Designing a minibinder for an acyl-CoA thioesterase

The target is an acyl-CoA thioesterase from Acidobacteriota.

Target sequence: MRDVRLPESSCTLRAEVWFRDLDAMGHVNNAVFFSYFEQVRTRYWLTLVGETPGERDLSRISFVVVHAECDYASPAYLGERLLIGCRITEVRRTSFVFEYKVVATEADSSDAAVRVVATGKSVQVLYSWSEKKPVPVSDELRKKIEAREGAGVKFRAG

Starting binder sequence: SYYRARMDVKLFEGRDPETGEEVLVAPKRIEVTNLDTGEVRTYYYVEVITDDGGRITRVRVEEVES

Modelled complex:
């Protein structure tokens, strides 16, 4: 990966590589990256839909991940600082796709991205707890996603 | 890339036997491929997901190799 920049629409999370995050070979454990993805997509979601009591409107819509991928481009080592970004790249009838990029950053005050560590993808299905089933991505939610992501997101029929 | 991880999840409706709370049960299958050697390791997890005020509660079950 040559481009260390995160897309401007990204929601981001900072993390530091800790001893407990390492596998026996001294590299960050694969499961840790899925945890990073979970954390940053949750932040994205909360920012997108807001934590508004009225919108708990009693349908209590959330999402459930049904597929995830992570490709490692470079090891991450103890003491490195990471920046994990995500954005929505595709919206389908009842689901949407996050893409992720993990970069290592300089340990100085610039915090500049210097290396792509990993990339990833996840597919989430919207779920209504009141209806107990997957539900369509509403027009309102589509508009919020489009406003945030612009031309960087594809909307599929359905 | 050195490694590729892929995760697939199926969703089942259930009820927590201790609390009576409605839950989603999400068995997860994770394949981790070492792209240098072709070795694949498969991990199975069961996640229990609740919508308790918009929260997701996850329970990790011990790995079971296939």
């Amino acid at each position: 990966m040559r481009d260390v920049r995160l897309p401007e629409s990204s929601c981001t999370l900072r993390a530091e590589v800790w001893f407990r995050d390492l596998d026996a070979m001294g590299h960050v454990n694969n499961a840790v990256f899925f945890s990073y993805f979970e954390q940053v997509r949750t932040r994205y979601w909360l920012t997108l839909v807001g934590e508004t009591p009225g919108e708990r409107d009693l349908s209590r819509i959330s999402f459930v991940v049904v597929h995830a991928e992570c490709d490692y481009a470079s090891p991450a080592y103890l003491g490195e600082r990471l920046l994990i970004g995500c954005r929505i790249t595709e919206v389908r009838r009842t689901s949407f796709v996050f893409e992720y990029k993990v970069v290592a950053t300089e340990a100085d005050s610039s915090d500049a991205a210097v290396r792509v560590v990993a990339t990833g993808k996840s597919v989430q299905v919207l779920y209504s707890w009141s209806e107990k089933k997957p539900v369509p991505v509403s027009d309102e939610l589509r508009k919020k996603i489009e406003a945030r992501e612009g031309a960087g997101v594809k909307f599929r029929a359905g | 890339s050195y490694y590729r991880a892929r995760m697939d999840v199926k969703l089942f409706e259930g009820r927590d036997p201790e609390t009576g709370e409605e839950v989603l049960v999400a068995p997860k299958r994770i394949e981790v491929t070492n792209l240098d050697t072709g070795e694949v390791r498969t991990y199975y997890y069961v996640e229990v997901i609740t919508d308790d005020g918009g929260r997701i509660t996850r329970v990790r079950v011990e790995e079971v190799e296939s």

Every structure and outcome here is a computed prediction, and none is a laboratory measurement.

Candidate 1. E22D/Y43F shortens an acid in the binder's second strand and removes a hydroxyl from its third. The starting design has no reliable pose, so neither old residue has known partners. The pair is predicted to roughly match the start, which remains the running best. Asp22 forms a salt bridge with target Lys132, while Phe43 finds no consistent partner. One charge pair is apparently not enough.

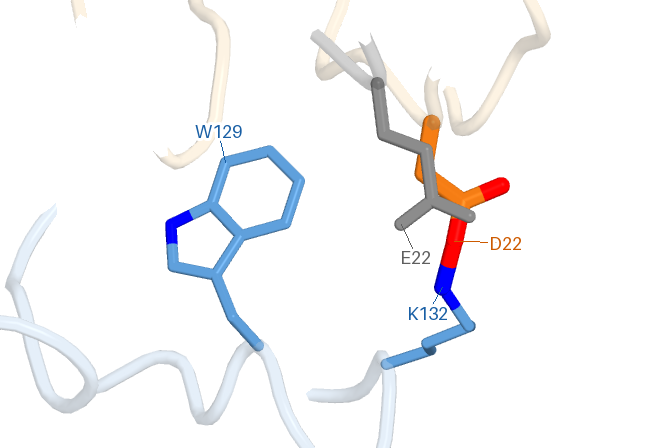
E22D near target Trp129 and Lys132, with the old side chain in gray, the new in orange and target residues in blue. Here and below, any dashes link polar atoms that lie close in one sampled model; only those that persist from model to model count as bonds in the text.

Candidate 2. Y2D/R4V changes two first-strand residues, again with no dependable earlier contacts. In this binder, the pair reduces predicted binding and is dropped. The pose is still uncertain, so contacts cannot explain the decline.

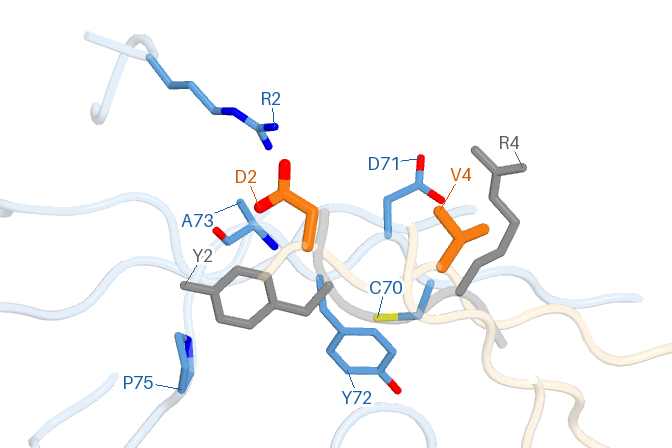
Y2D/R4V with target Arg2, Cys70, Asp71, Tyr72, Ala73 and Pro75.

Candidate 3. E22D/V23I changes neighbors in the second strand of the still unplaced starting design. Taken together, the mutations appear to favor binding in the prediction, and this becomes the running best. Asp22 rests against target Trp129 and pairs with Lys132, while Ile23 grazes Trp129. E22D brought no gain in candidate 1, so the larger Ile23 may help settle this strand, alone or together with Asp22.

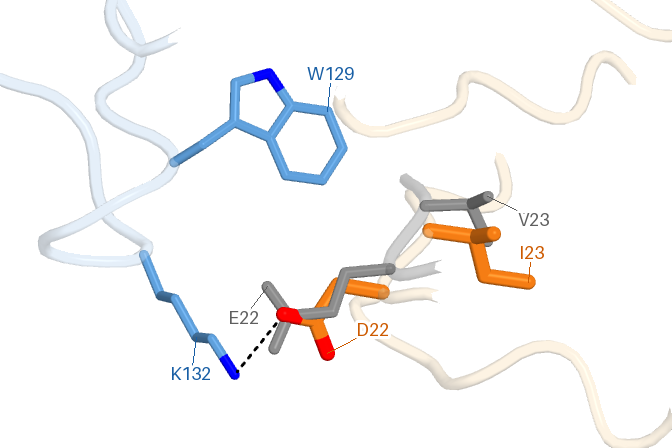
E22D/V23I with target Trp129 and Lys132.

Candidate 4. D51P replaces a binder loop aspartate that forms a salt bridge with target Arg60 and lies against Trp129. The candidate is predicted to outperform the running best and is carried forward. Pro51 gives up the salt bridge but keeps the tryptophan contact. Its nonpolar ring probably suits the aromatic surface, and it may also stiffen the loop.

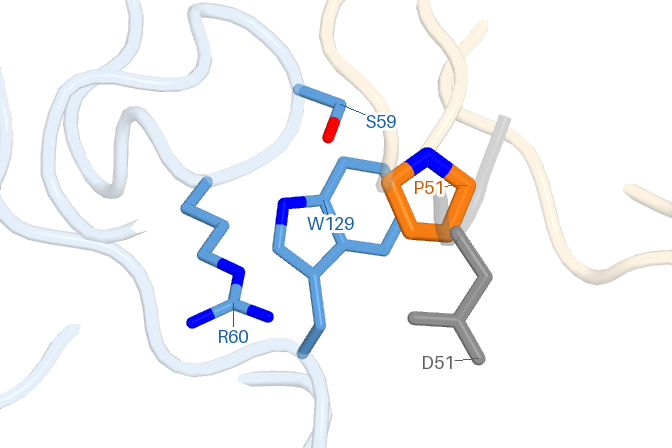
D51P with target Ser59, Arg60 and Trp129.

Candidate 5. R41E reverses the charge of a third-strand residue that only brushes target Met25. The mutation does not appreciably alter predicted binding and is not kept. Glu41 has no lasting contact with the target, suggesting that this position is peripheral.

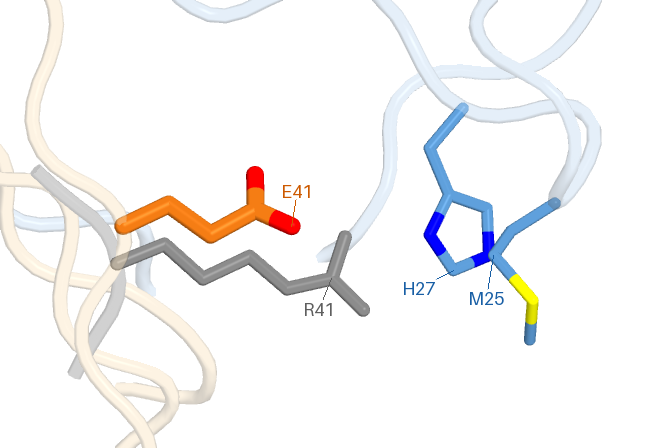
R41E with target Met25 and His27.

Candidate 6. E13P/I30L changes a first-strand glutamate that grazes target Tyr127 and Lys132, and a second-strand isoleucine that sits against Phe34 on a target helix. The pair appears to favor binding in the model and becomes the running best. Pro13 has the same faint contacts, Leu30 touches Phe34 only lightly, and binder Arg4 loses its packing against target Asp71. These contacts do not explain the gain, and neither mutation can be credited separately.

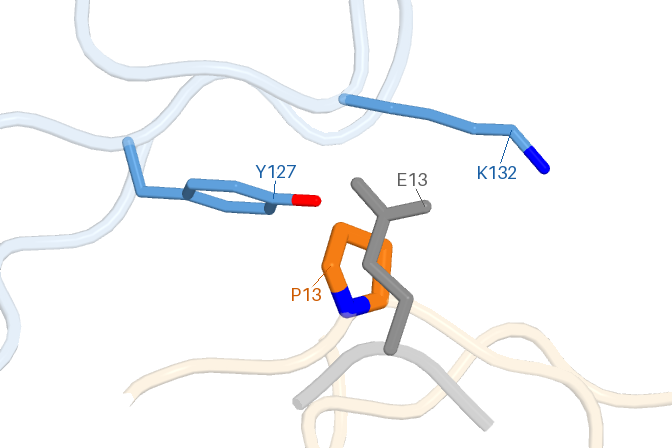
E13P with target Tyr127 and Lys132.

Candidate 7. A5D/L30A/R55M alters three binder strands. Ala5 lies against target Phe34 and makes a backbone hydrogen bond with Cys70, and Leu30 skims Phe34. Arg55, in the fourth strand, forms a salt bridge with target Glu38 but also sits near the like-charged Arg41. The set is predicted to fall far below the running best and is discarded. No reliable pose remains. Burying an acid beside Phe34, trimming the leucine and removing the salt bridge could each contribute.

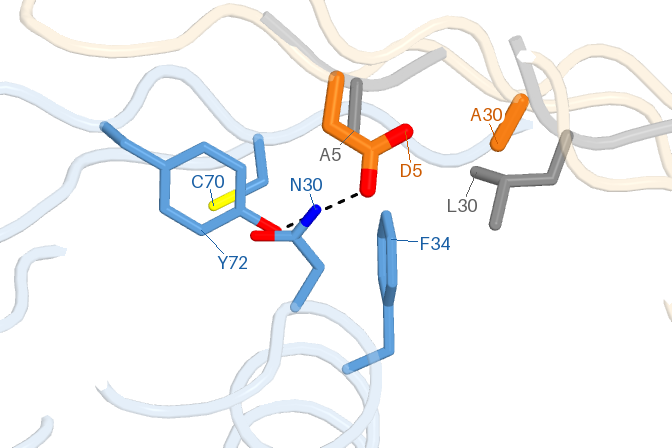
A5D/L30A with target Asn30, Phe34, Cys70 and Tyr72.

Candidate 8. T50N changes a third-strand threonine that just reaches target Trp129. Predicted binding is about the same, so the running best stands. Asn50 makes an equally light contact, and the target probably has little reason to distinguish these two small polar residues.

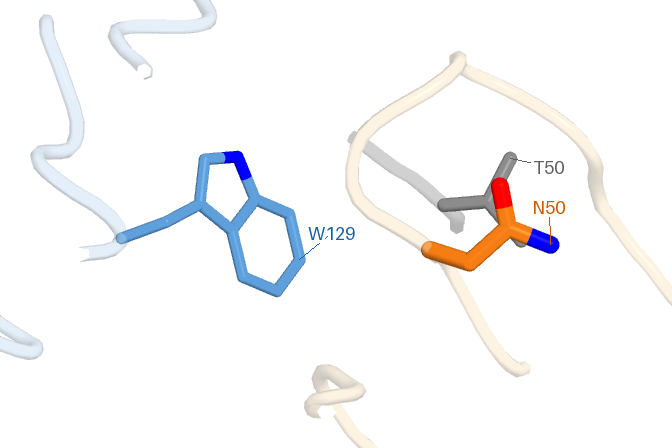
T50N with target Trp129.

Candidate 9. Y3I replaces a first-strand tyrosine that packs against target Tyr72 and hydrogen-bonds to it backbone to backbone. Taken on its own, the mutation appears neutral for predicted binding and is not adopted. Ile3 preserves both interactions, although binder Met7 loses its packing with target Ala68. Backbone pairing needs no aromatic ring, which may explain the tolerance.

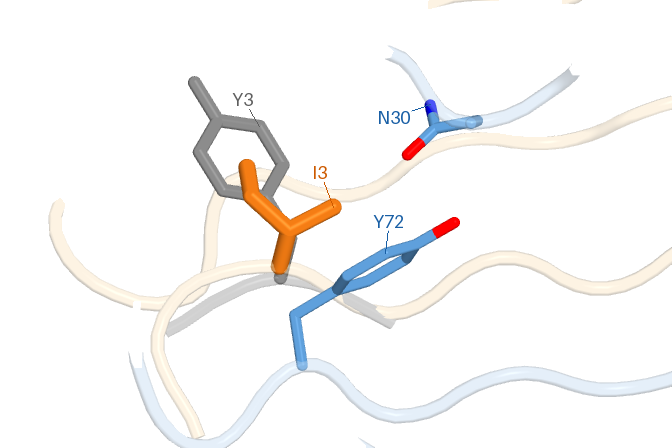
Y3I with target Asn30 and Tyr72.

Candidate 10. R4Q/A5P changes binder Arg4, which forms a salt bridge with target Asp71, and Ala5, which contacts Phe34 and the backbone of Cys70. The candidate is predicted to underperform the running best by a wide margin and is dropped. The model can no longer place it with confidence. Proline has no backbone NH and fits poorly within a paired strand, while glutamine cannot form the salt bridge. Either could be responsible.

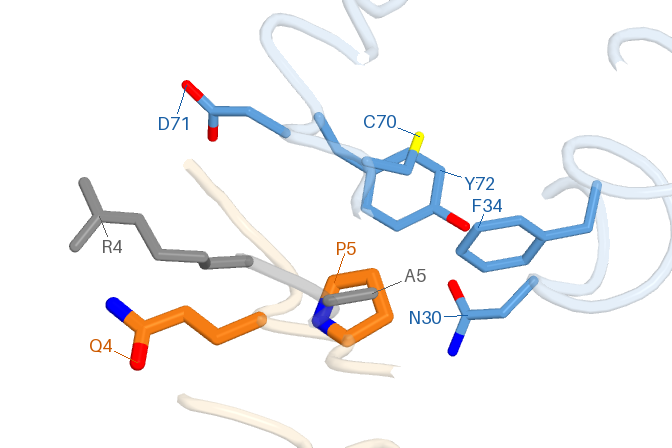
R4Q/A5P with target Asn30, Phe34, Cys70, Asp71 and Tyr72.

Candidate 11. M7F/D22K changes two well-connected binder residues. First-strand Met7 hydrogen-bonds through its backbone to target His67 and Ala68, and packs against Ala68. Asp22 by now pairs with both target Arg60 and Lys132 beside Trp129. The mutations sharply reduce predicted binding and are rejected. The pose becomes uncertain. Lysine would face two positive charges, and a rigid phenyl ring may not fit where flexible methionine does, but these effects cannot be separated.

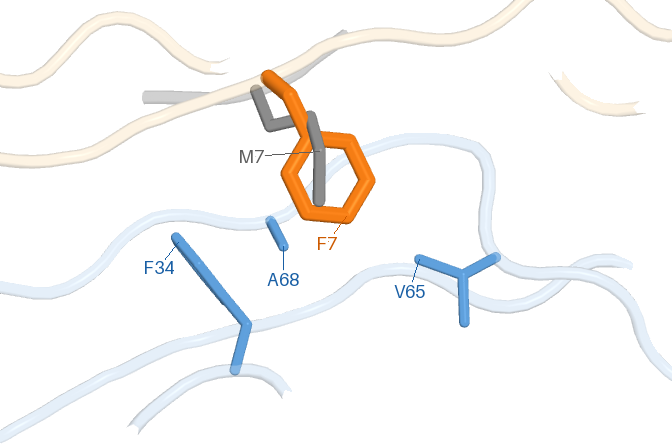
M7F with target Phe34, Val65 and Ala68.

Candidate 12. Y3Q/L24M/P51N replaces binder Tyr3, paired with target Tyr72; second-strand Leu24, nestled against Val64, Tyr127 and Trp129; and Pro51, also on Trp129. Together, the mutations appear to strongly disfavor binding in the prediction, and none is kept. No dependable pose emerges. Two of the changes disturb the nonpolar cover of Trp129, a plausible cause, though Gln3 may contribute too.

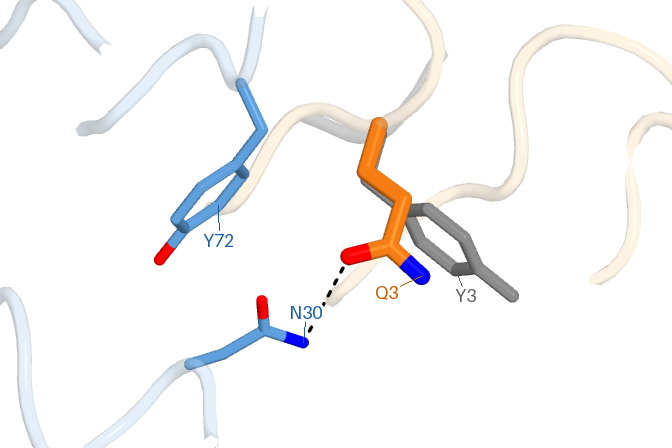
Y3Q with target Asn30 and Tyr72.

Candidate 13. D22Y/R55Y replaces binder Asp22, which contacts target Arg60, Lys132 and Trp129, and Arg55, the partner of target Glu38. The candidate is predicted to underperform the running best and is set aside. Tyr22 only leans on Lys132, and Tyr55 makes no persistent contact. Binder Ser1 also loses a hydrogen bond to target Arg2, and Tyr2 loses packing with Tyr72 and Ala73. The missing salt bridges are a likely cause, since tyrosine supplies neither charge.

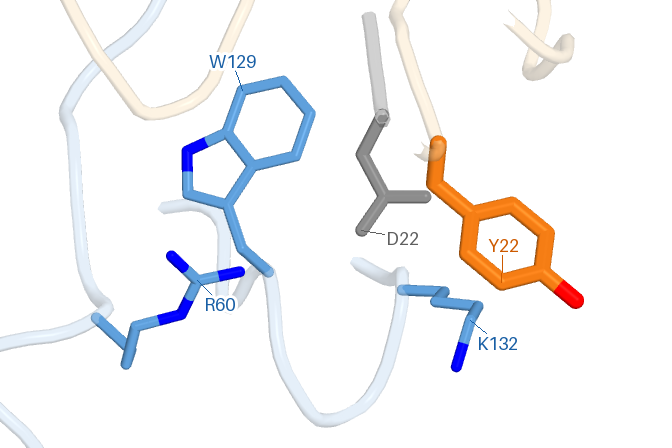
D22Y with target Arg60, Trp129 and Lys132.

Candidate 14. D22E/I49L lengthens that same acid and reshapes third-strand Ile49, which rests on target Trp129. Predicted binding hardly changes, and the running best stays. Glu22 keeps Arg60 and Trp129 but releases Lys132, Leu49 packs against target Val64 instead of Trp129, and the bond from binder Ser1 to target Arg2 is lost. Preserving charge and hydrophobic character seems to leave room for such shifts.

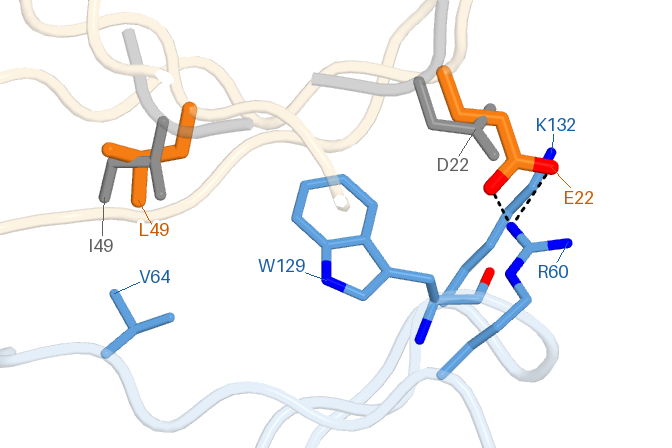
D22E/I49L with target Arg60, Val64, Trp129 and Lys132.

Candidate 15. Y3A/A5S/D36R changes binder Tyr3, paired with target Tyr72; Ala5, which contacts Phe34 and Cys70; and Asp36, a loop residue with no regular target partner. The set appears to favor binding in the model and becomes the running best. Ala3 retains the backbone bond and packing with Tyr72. Ser5 keeps alanine's contacts and adds both packing and a hydrogen bond with Tyr72, while Arg36 stays clear of the target. A smaller residue at position 3 may give the serine room, but no candidate tests these changes separately.

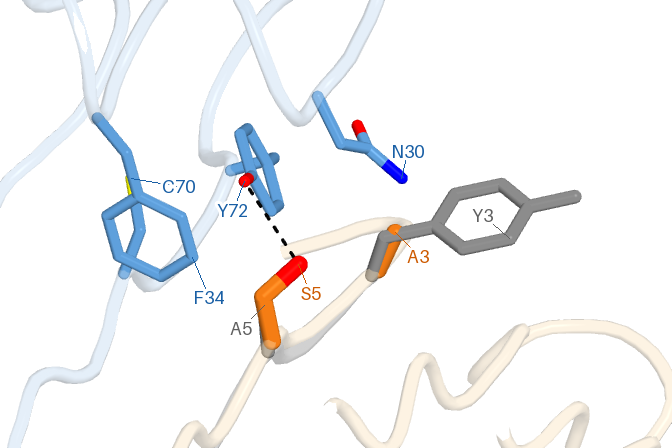
Y3A/A5S with target Asn30, Phe34, Cys70 and Tyr72.

Candidate 16. Y2V/I23Y/L24Y changes binder Tyr2, which bonds to the backbone of target Tyr72 and lies along Tyr72, Ala73, Ser74 and Pro75. It also replaces Ile23, grazing Trp129, and Leu24, against Tyr127 and Trp129. The candidate is predicted to trail the running best badly and is discarded. Its placement is no longer trustworthy. Valine probably covers less of the target loop, while two added tyrosines may crowd the area around Trp129.

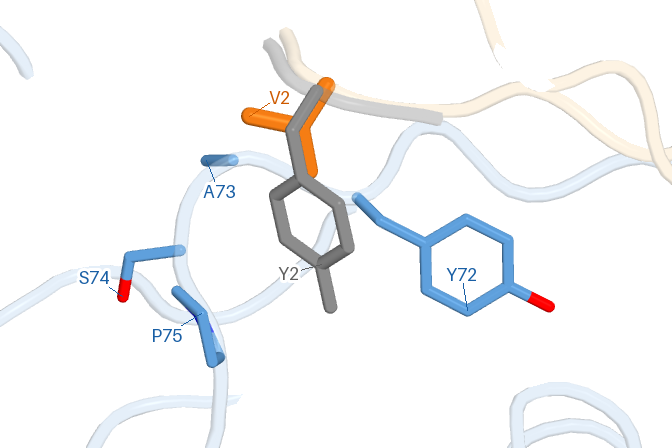
Y2V with target Tyr72, Ala73, Ser74 and Pro75.

Candidate 17. R6E/V32I changes first-strand Arg6, lightly touching target His67, Ala68 and Glu69, and second-strand Val32, which brushes Asn30. The pair leaves predicted binding about level and is not kept. Glu6 packs against His67 and Glu69, Ile32 still only brushes Asn30, and binder Val9 loses contact with target Val65. Repulsion between Glu6 and Glu69 may offset the closer packing.

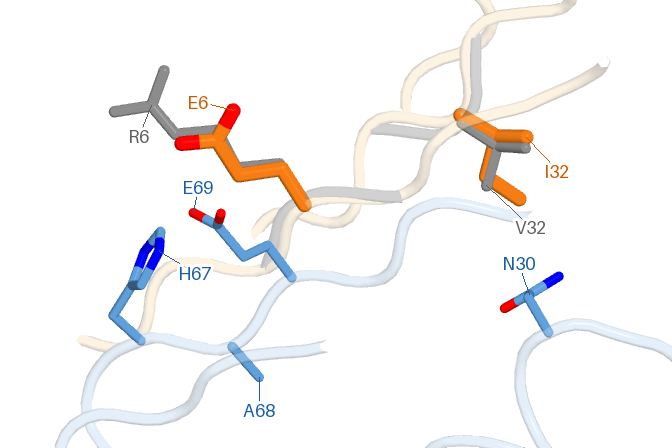
R6E/V32I with target Asn30, His67, Ala68 and Glu69.

Candidate 18. R6E/L35Y makes the same change to Arg6, along with one to Leu35, a binder loop residue without a stable target contact. Taken together, they appear neutral for predicted binding, and the running best stands. Glu6 again meets His67 and the like-charged Glu69, Tyr35 grazes target Asp71, and Val9 again loses Val65. Binder Arg4 gains packing and a salt bridge with Glu69, so gains and losses may cancel.

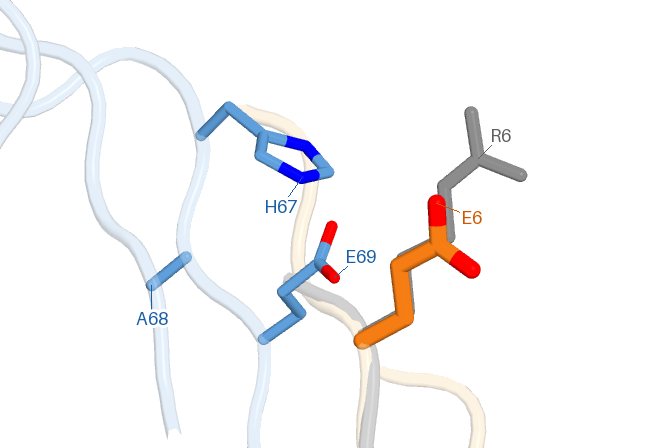
R6E with target His67, Ala68 and Glu69.

The overall best is candidate 15, carrying Y3A/A5S/E13P/E22D/V23I/I30L/D36R/D51P. It is predicted to bind far better than the start, with a confidently modelled interface.

Final binder sequence: SYARSRMDVKLFPGRDPETGEDILVAPKRLEVTNLRTGEVRTYYYVEVITPDGGRITRVRVEEVES

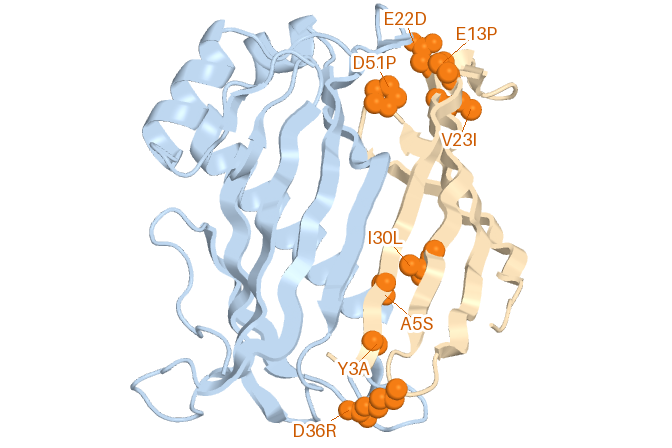
The final complex, with the target in pale blue, the binder in pale orange and side chains that differ from the start as orange spheres.

For this target, the predictions favor a binder strand that pairs with the target strand from Val66 to Tyr72, using backbone hydrogen bonds from binder positions 2, 3, 5, 7 and 9. Along it, the favored design has aromatic Tyr2 on the loop from Ala73 to Pro75, a small residue at position 5 and flexible Met7 beside target Phe34, and nonpolar Val9 and Leu11 over target Val64 to Val66. Position 3 accepts tyrosine, isoleucine or alanine.

The predictions also favor nonpolar side chains around target Trp129, supplied by binder Leu24, Ile49 and Pro51, and Leu30 near Phe34. Complementary charges complete the interface: an acid at binder position 22 near target Lys132 and Arg60, Arg4 opposite Asp71, and Arg55 opposite Glu38.

The changes to avoid are proline or an acid at position 5, loss of those charge pairs, a smaller residue at position 2, and bulky rings at positions 7, 23 and 24. Each appears only alongside other mutations in candidates predicted to bind worse, so the individual warnings remain inferences.